# Reading a nanobody interface on a Pythium ABC transporter protein

The target is an ABC transporter domain-containing protein from Pythium insidiosum, and the sequence here may be just one domain of it.

Target sequence: MLFSGTLRFNMDPFNEKNDAELWDVLKKVHLYDVVQRWGCGLEYEIAEKGENLSVGQRQLLCIARALIRESKLWRQ

Starting binder, a 119-residue nanobody: QVKLQESGGGLVQPGGSLRLSCASSVPLSNLNTMGWYRQAPGKQRELVAGIVGEPLLEYADSVKGRFTISRDDAKNTVFLQMNSLTTEDTAVYYCNARRRVRGEMYSYWGQGTQVTVSS

Backbone model:
């Protein structure tokens, strides 16, 4: 599930990661190039429930959020 | 402004339980996130459990299965039920809420409540 707010907030709602870590996760879920094309970086605005994104983009972003939560165990 | 008032901390033996409460001065639906953080002496403050919107719950791995975050919207209160406590859970526990106002995210903290797990 996605919320109205920035890409940053949707990926990391408790502000646990720095920008480099957030971009690395976007690369891992294959959203890096898409986000770069949007032109706003991590501050890109997501509509409620992610309605301004494709279904596939919404799914990958939810996976990104899950990876960020788990990264303390697997990458650091 | 959002004011948060914590209660329920104290001294408990290993294996024991405590329930923390955090009363909010505003309806919980006005908040983007709510959560509990803790800080042990000499350590950085860490997220323990959080709520995003109304459906999404998150837990630190060290507390999964032992702690439960919940909310009571009618009472504007967030709870942390802590079971199977160990000495590693000793810390000051802080309630936090985040709210986006005019494009900016603001963070509000309670005063903290001490939890001490000792035999």
């Amino acid at each position: 599930m996605l919320f109205s707010g920035t890409l940053r907030f949707n990926m990391d709602p408790f502000n646990e990661k720095n920008d480099a870590e957030l971009w690395d996760v976007l690369k891992k879920v294959h959203l890096y190039d898409v986000v770069q094309r949007w032109g706003c970086g991590l501050e890109y605005e997501i509509a409620e429930k992610g309605e301004n994104l494709s279904v596939g983009q919404r799914q990958l972003l939810c996976i990104a959020r899950a990876l960020i939560r788990e990264s303390k165990l697997w990458r650091q | 402004q959002v004011k948060l008032q914590e209660s329920g901390g104290g001294l408990v033996q290993p294996g024991g339980s405590l329930r923390l409460s955090c009363a909010s001065s505003v309806p919980l639906s006005n908040l983007n996130t709510m959560g509990w953080y803790r800080q042990a002496p000499g350590k950085q403050r860490e997220l323990v459990a959080g709520i995003v919107g109304e459906p999404l719950l998150e837990y630190a791995d060290s507390v999964k299965g032992r702690f439960t975050i919940s909310r009571d919207d009618a009472k504007n209160t967030v709870f942390l039920q802590m079971n199977s406590l160990t000495t590693e859970d000793t810390a000051v526990y802080y309630c936090n809420a985040r709210r986006r106002v005019r494009g900016e995210m603001y963070s509000y903290w309670g005063q903290g409540t001490q939890v001490t797990v000792s035999s």

The site includes the target's Phe9, Arg65 and Arg69 in helices, and Met1, Phe3, Pro13, Phe14 and Glu45 in loops. Numbering is sequential along each chain and follows no antibody scheme.

Every structure and binding effect here is inferred by computation, not observed. Each design makes one swap in the binder and is compared with the parent, the best design so far.

## P55E

Is P55E affinity-enhancing, affinity-reducing or affinity-neutral?

Prediction: affinity-enhancing.

In the binder's CDR2 loop, Pro55 rests against the target's Met1 and Phe3, while glutamate keeps only Met1. The contacts do not explain the gain, though removing proline may let the backbone settle more comfortably. This design becomes the parent.

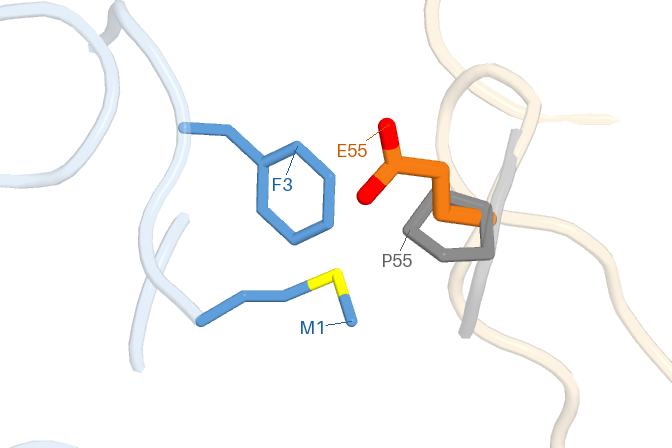
P55E beside target Met1 and Phe3, with the old side chain gray, the new one orange and target residues blue. Each close-up shows one of several predicted models, with close polar atoms joined by dashes; the text goes by what most predictions agree on, which may be fewer bonds.

## G50I

Is G50I likely to harm binding?

Prediction: yes, likely very harmful.

Gly50, in CDR2, just grazes the target's Phe14. With isoleucine there, the binder has no reliable placement on the target. Glycine has no side chain, so a plausible reading is that the new one finds no room. The parent stays.

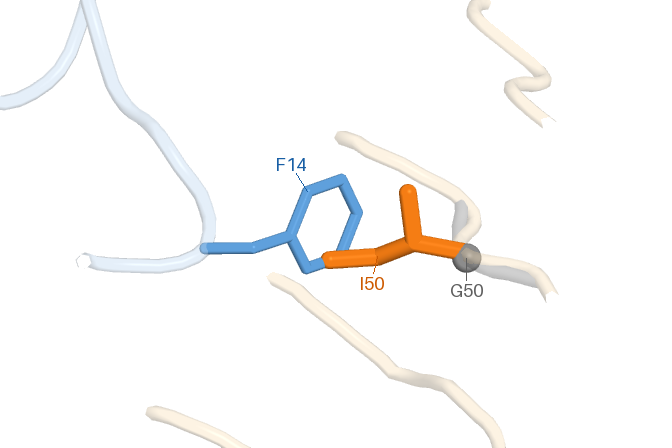
G50I laid onto the parent's pose, with target Phe14.

## M34I

Does M34I raise, lower or preserve binding to the target?

Prediction: it raises it.

Methionine and isoleucine at this CDR1 position both sit at the very edge of contact with the target's Phe14, so the interface offers no explanation. A stiffer, branched side chain might support the loop better from within. Ile34 joins Glu55 in the parent.

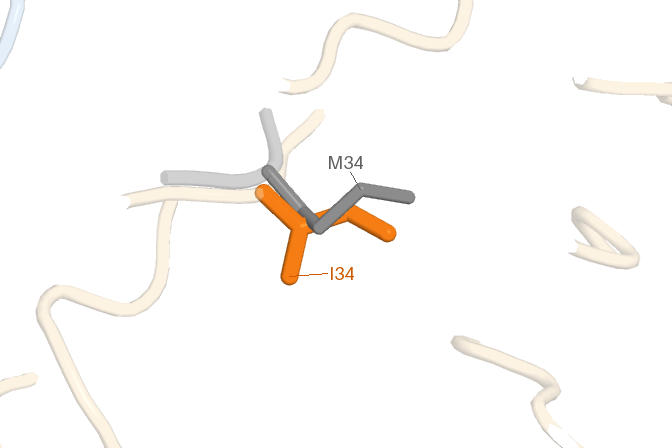
M34I, with no target residue near enough to draw.

## E58L

Which describes E58L: affinity-enhancing, affinity-reducing or affinity-neutral?

Prediction: about affinity-neutral.

In this parent, Glu58 of CDR2 lies against the target's Phe14 and Arg69 and forms a salt bridge with the arginine. Leucine touches both but gives up the charge pair. Perhaps its greasier surface makes up the difference. The parent keeps glutamate.

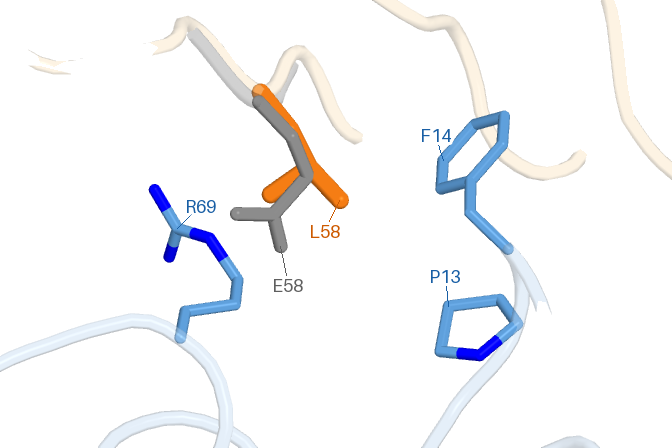
E58L with target Pro13, Phe14 and Arg69.

## R100K

Would R100K be expected to hurt binding?

Prediction: yes, likely harmful.

Arg100, in CDR3, forms a salt bridge with the target's Glu45, and so does lysine. The binder's framework residue Leu47 even picks up a contact with target Glu16. Charge alone therefore seems insufficient, and arginine's longer reach and broad, flat tip may suit the pairing better. Arg100 stays.

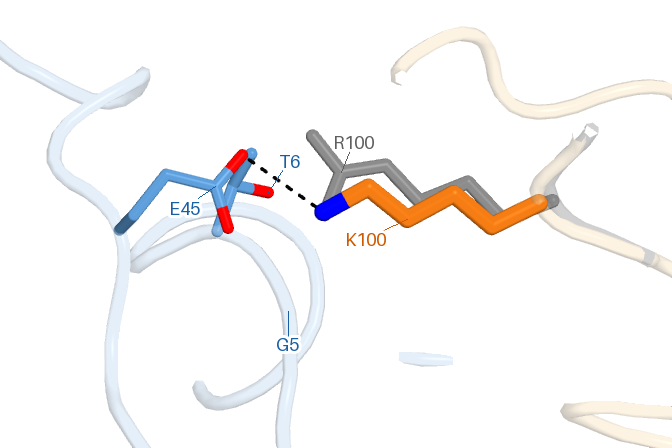
R100K with target Gly5, Thr6 and Glu45.

## L56N

Does L56N strengthen, weaken or preserve binding?

Prediction: it weakens it.

Leu56, in CDR2, nestles against the target's Phe3 and Arg65. Asparagine holds on to Phe3 but loses Arg65, while binder Leu47 again meets target Glu16. A small polar amide is probably a poorer partner for a ring and an arginine's hydrocarbon stem. The parent is unchanged.

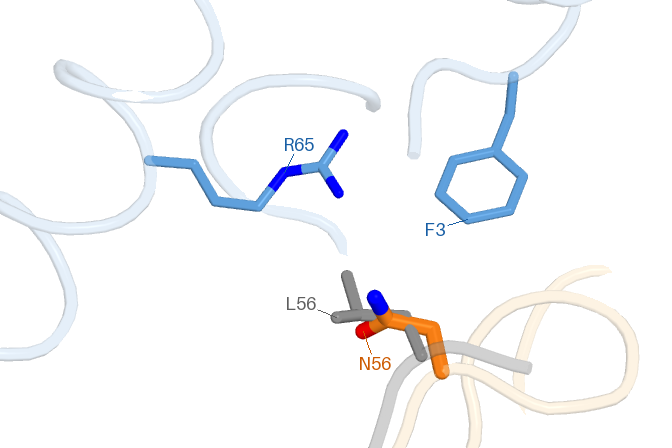
L56N with target Phe3 and Arg65.

## M105V

Should we class M105V as affinity-enhancing, affinity-reducing or affinity-neutral?

Prediction: strongly affinity-reducing.

Met105 extends from CDR3 to the target's Phe9, whereas valine makes no lasting contact with the target. Both are hydrophobic, so the likely difference is reach: methionine is long and flexible enough to lie against the ring. Met105 remains.

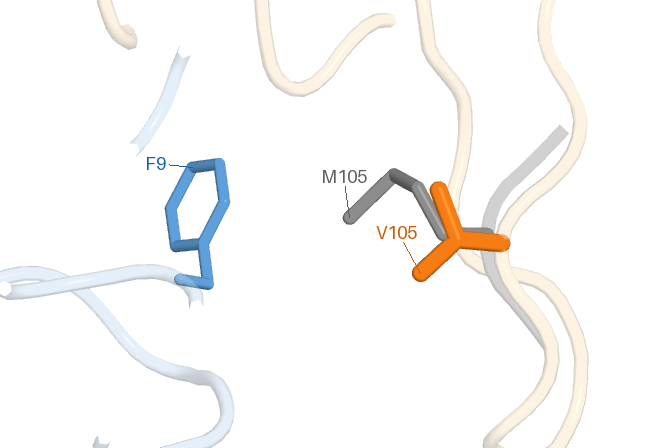
M105V with target Phe9.

## V52T

Is V52T likely to be bad for binding?

Prediction: yes, likely very harmful.

Val52, in CDR2, sits among the target's Phe3, Phe9, Pro13 and Phe14. Threonine retains Phe3 and Pro13 but loses the other rings, and the contact between binder Leu47 and target Glu16 reappears. The side chains are nearly the same shape, which suggests that a hydroxyl is unwelcome in this oily cluster. The parent keeps valine.

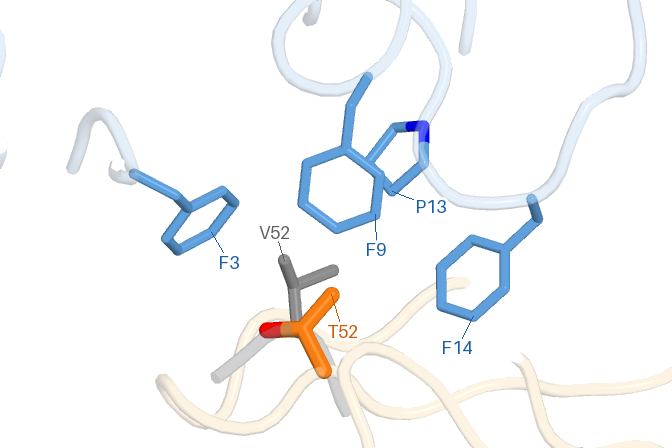
V52T with target Phe3, Phe9, Pro13 and Phe14.

## Y59D

Will Y59D raise binding, lower it or leave it alone?

Prediction: it lowers it.

Tyr59, in CDR2, has no persistent target contact, and aspartate only brushes the target's Lys72. These contacts leave the loss unexplained. The tyrosine ring may help hold the nanobody's own structure together. The swap is dropped.

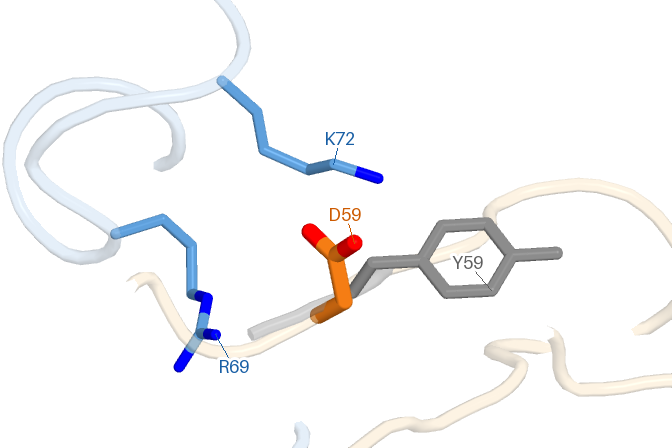
Y59D with target Arg69 and Lys72.

## R98G

Is R98G affinity-enhancing, affinity-reducing or affinity-neutral?

Prediction: strongly affinity-reducing.

Arg98, in CDR3, hydrogen-bonds to the backbone of the target's Pro13. Glycine leaves nothing in steady contact. A proline in a chain offers its carbonyl oxygen as an acceptor, and losing the donor that reaches it probably removes an anchor. The parent stands.

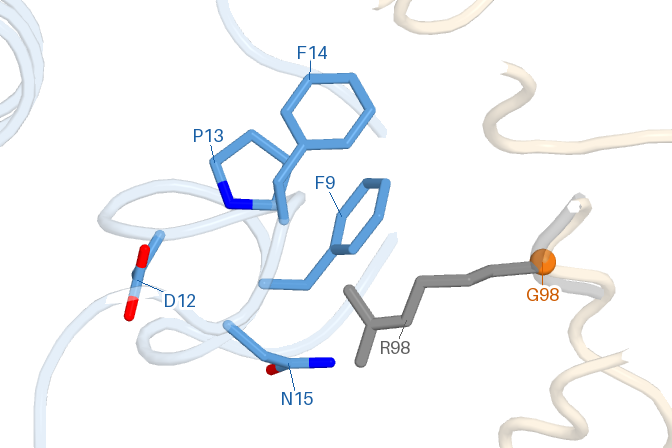
R98G with target Phe9, Asp12, Pro13, Phe14 and Asn15.

## L56I

Is L56I likely to harm binding?

Prediction: yes, likely very harmful.

Like asparagine at this CDR2 position, isoleucine keeps the target's Phe3 and loses Arg65, with binder Leu47 gaining target Glu16. Since isoleucine is as hydrophobic as leucine, polarity cannot be the whole story. Leucine's length and later branch point probably let it span both partners. The contacts do not say why isoleucine costs more than asparagine. Leu56 stays.

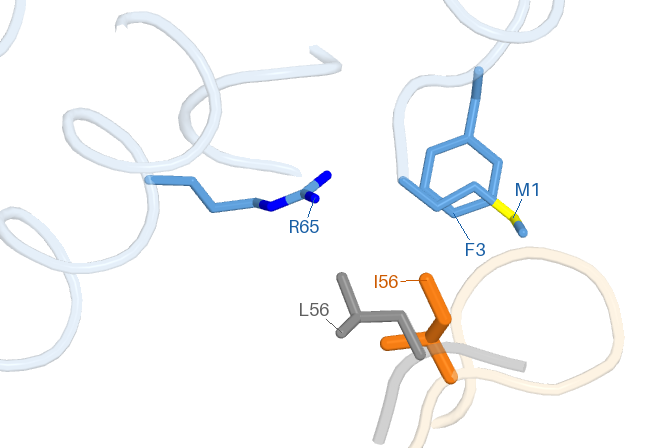
L56I with target Met1, Phe3 and Arg65.

## N32Y

Does N32Y raise, lower or preserve binding?

Prediction: it lowers it sharply.

Asn32, in CDR1, leans on the target's Phe9. Tyrosine does too, and adds a hydrogen bond to the backbone of target Ser4, but the neighbouring binder residue Thr33 loses target Pro13. The bulky ring may push the loop out of position, at a cost the new bond cannot repay. The parent keeps asparagine.

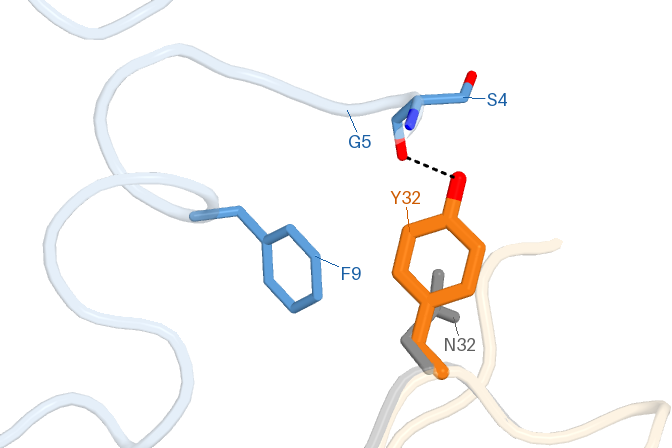
N32Y with target Ser4, Gly5 and Phe9.

## R98I

Where does R98I belong: affinity-enhancing, affinity-reducing or affinity-neutral?

Prediction: strongly affinity-reducing.

With isoleucine replacing the CDR3 arginine that bonds to target Pro13, no dependable bound arrangement emerges. Isoleucine offers bulk that glycine lacks, but neither has a side-chain donor. Together they suggest that this position needs arginine's reach and hydrogen bonding. Arg98 is retained.

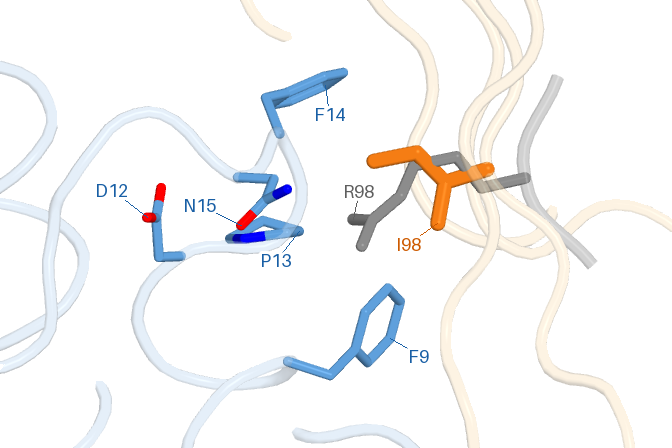
R98I with target Phe9, Asp12, Pro13, Phe14 and Asn15.

## G50A

Would you expect G50A to damage binding?

Prediction: yes, likely very harmful.

Alanine adds just a methyl group where CDR2 skims the target's Phe14, yet, as with isoleucine, the binder cannot be placed with confidence. There may be no space for any side chain, or the backbone may need a shape that only glycine adopts easily. Gly50 stays.

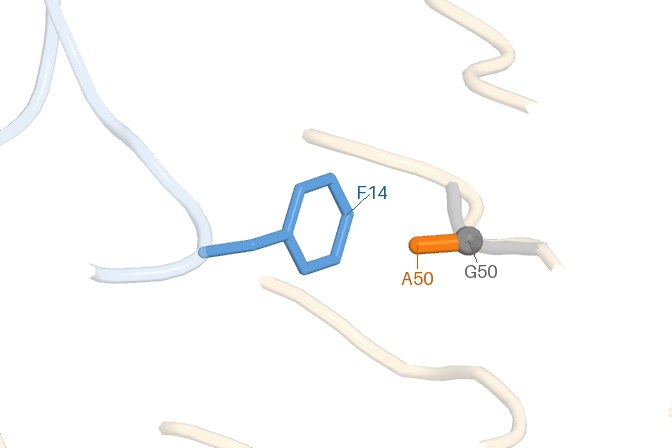
G50A laid onto the parent's pose, with target Phe14.

## E54L

Does E54L strengthen, weaken or preserve binding to the target?

Prediction: it strengthens it.

Neither glutamate nor leucine at this CDR2 position stays in touch with the target, so contacts cannot account for the gain. Removing a negative charge next to the binder's Glu55 might ease repulsion within the loop. Leu54 joins Ile34 and Glu55 in the new parent.

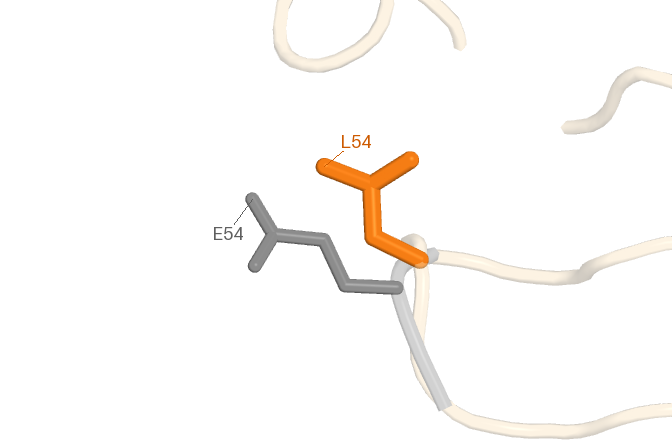
E54L, with no target residue near enough to draw.

## V52T with Leu54 present

On this parent, is V52T affinity-enhancing, affinity-reducing or affinity-neutral?

Prediction: affinity-reducing, though less severely than before.

Threonine now keeps the target's Phe3, Phe9 and Pro13, losing only Phe14. The binder's Asp61 also comes near the like-charged target Glu70. Phe14 is lost on both parents, which supports the inference that this cluster prefers a fully nonpolar side chain. Val52 remains.

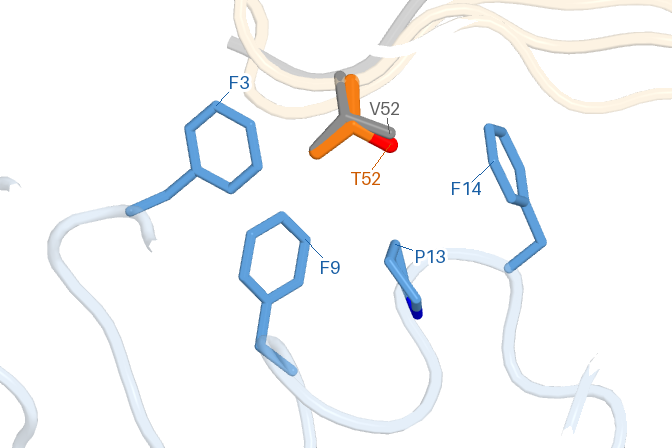
V52T in the Leu54 parent, with target Phe3, Phe9, Pro13 and Phe14.

## The best design

The best design carries M34I, E54L and P55E. It is predicted to bind far better than the starting nanobody, with moderate confidence in the modelled interface.

Final sequence: QVKLQESGGGLVQPGGSLRLSCASSVPLSNLNTIGWYRQAPGKQRELVAGIVGLELLEYADSVKGRFTISRDDAKNTVFLQMNSLTTEDTAVYYCNARRRVRGEMYSYWGQGTQVTVSS

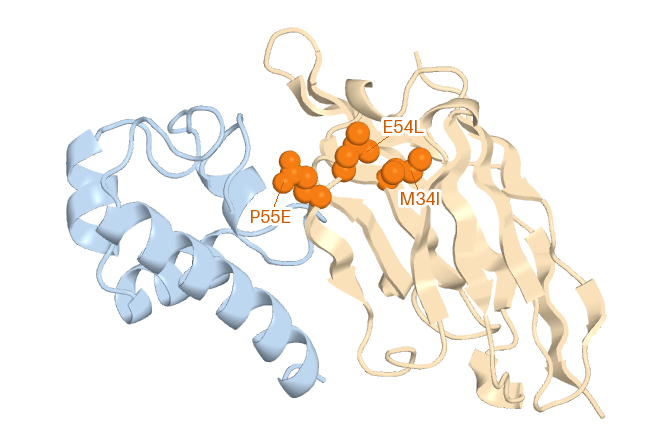
The final complex, with the target pale blue, the binder pale orange and side chains that differ from the start as orange spheres.

## What does this target want from a binder?

The predictions favor close, nonpolar packing on the target's Phe3, Phe9, Pro13 and Phe14. On the binder, that means valine at 52, leucine at 56 to span target Phe3 and Arg65, and a long methionine at 105 to reach target Phe9. Binder Asn32, Thr33 and Leu47 complete this surface, and position 50 does best as glycine.

Around that patch, they favor binder Arg98 for the target's Pro13 backbone and binder Arg100 for target Glu45. Position 58 accepts either glutamate or leucine against target Phe14 and Arg69. The predicted gains come from binder Ile34, Leu54 and Glu55, all at or beyond the rim and none adding a contact of its own.

The predictions argue against a side chain at binder position 50, a hydroxyl at 52, a bulky ring at 32, aspartate at 59 and losing the donor at 98. They also warn against assuming that similar residues are interchangeable: isoleucine for Leu56, lysine for Arg100 and valine for Met105 are all expected to weaken binding.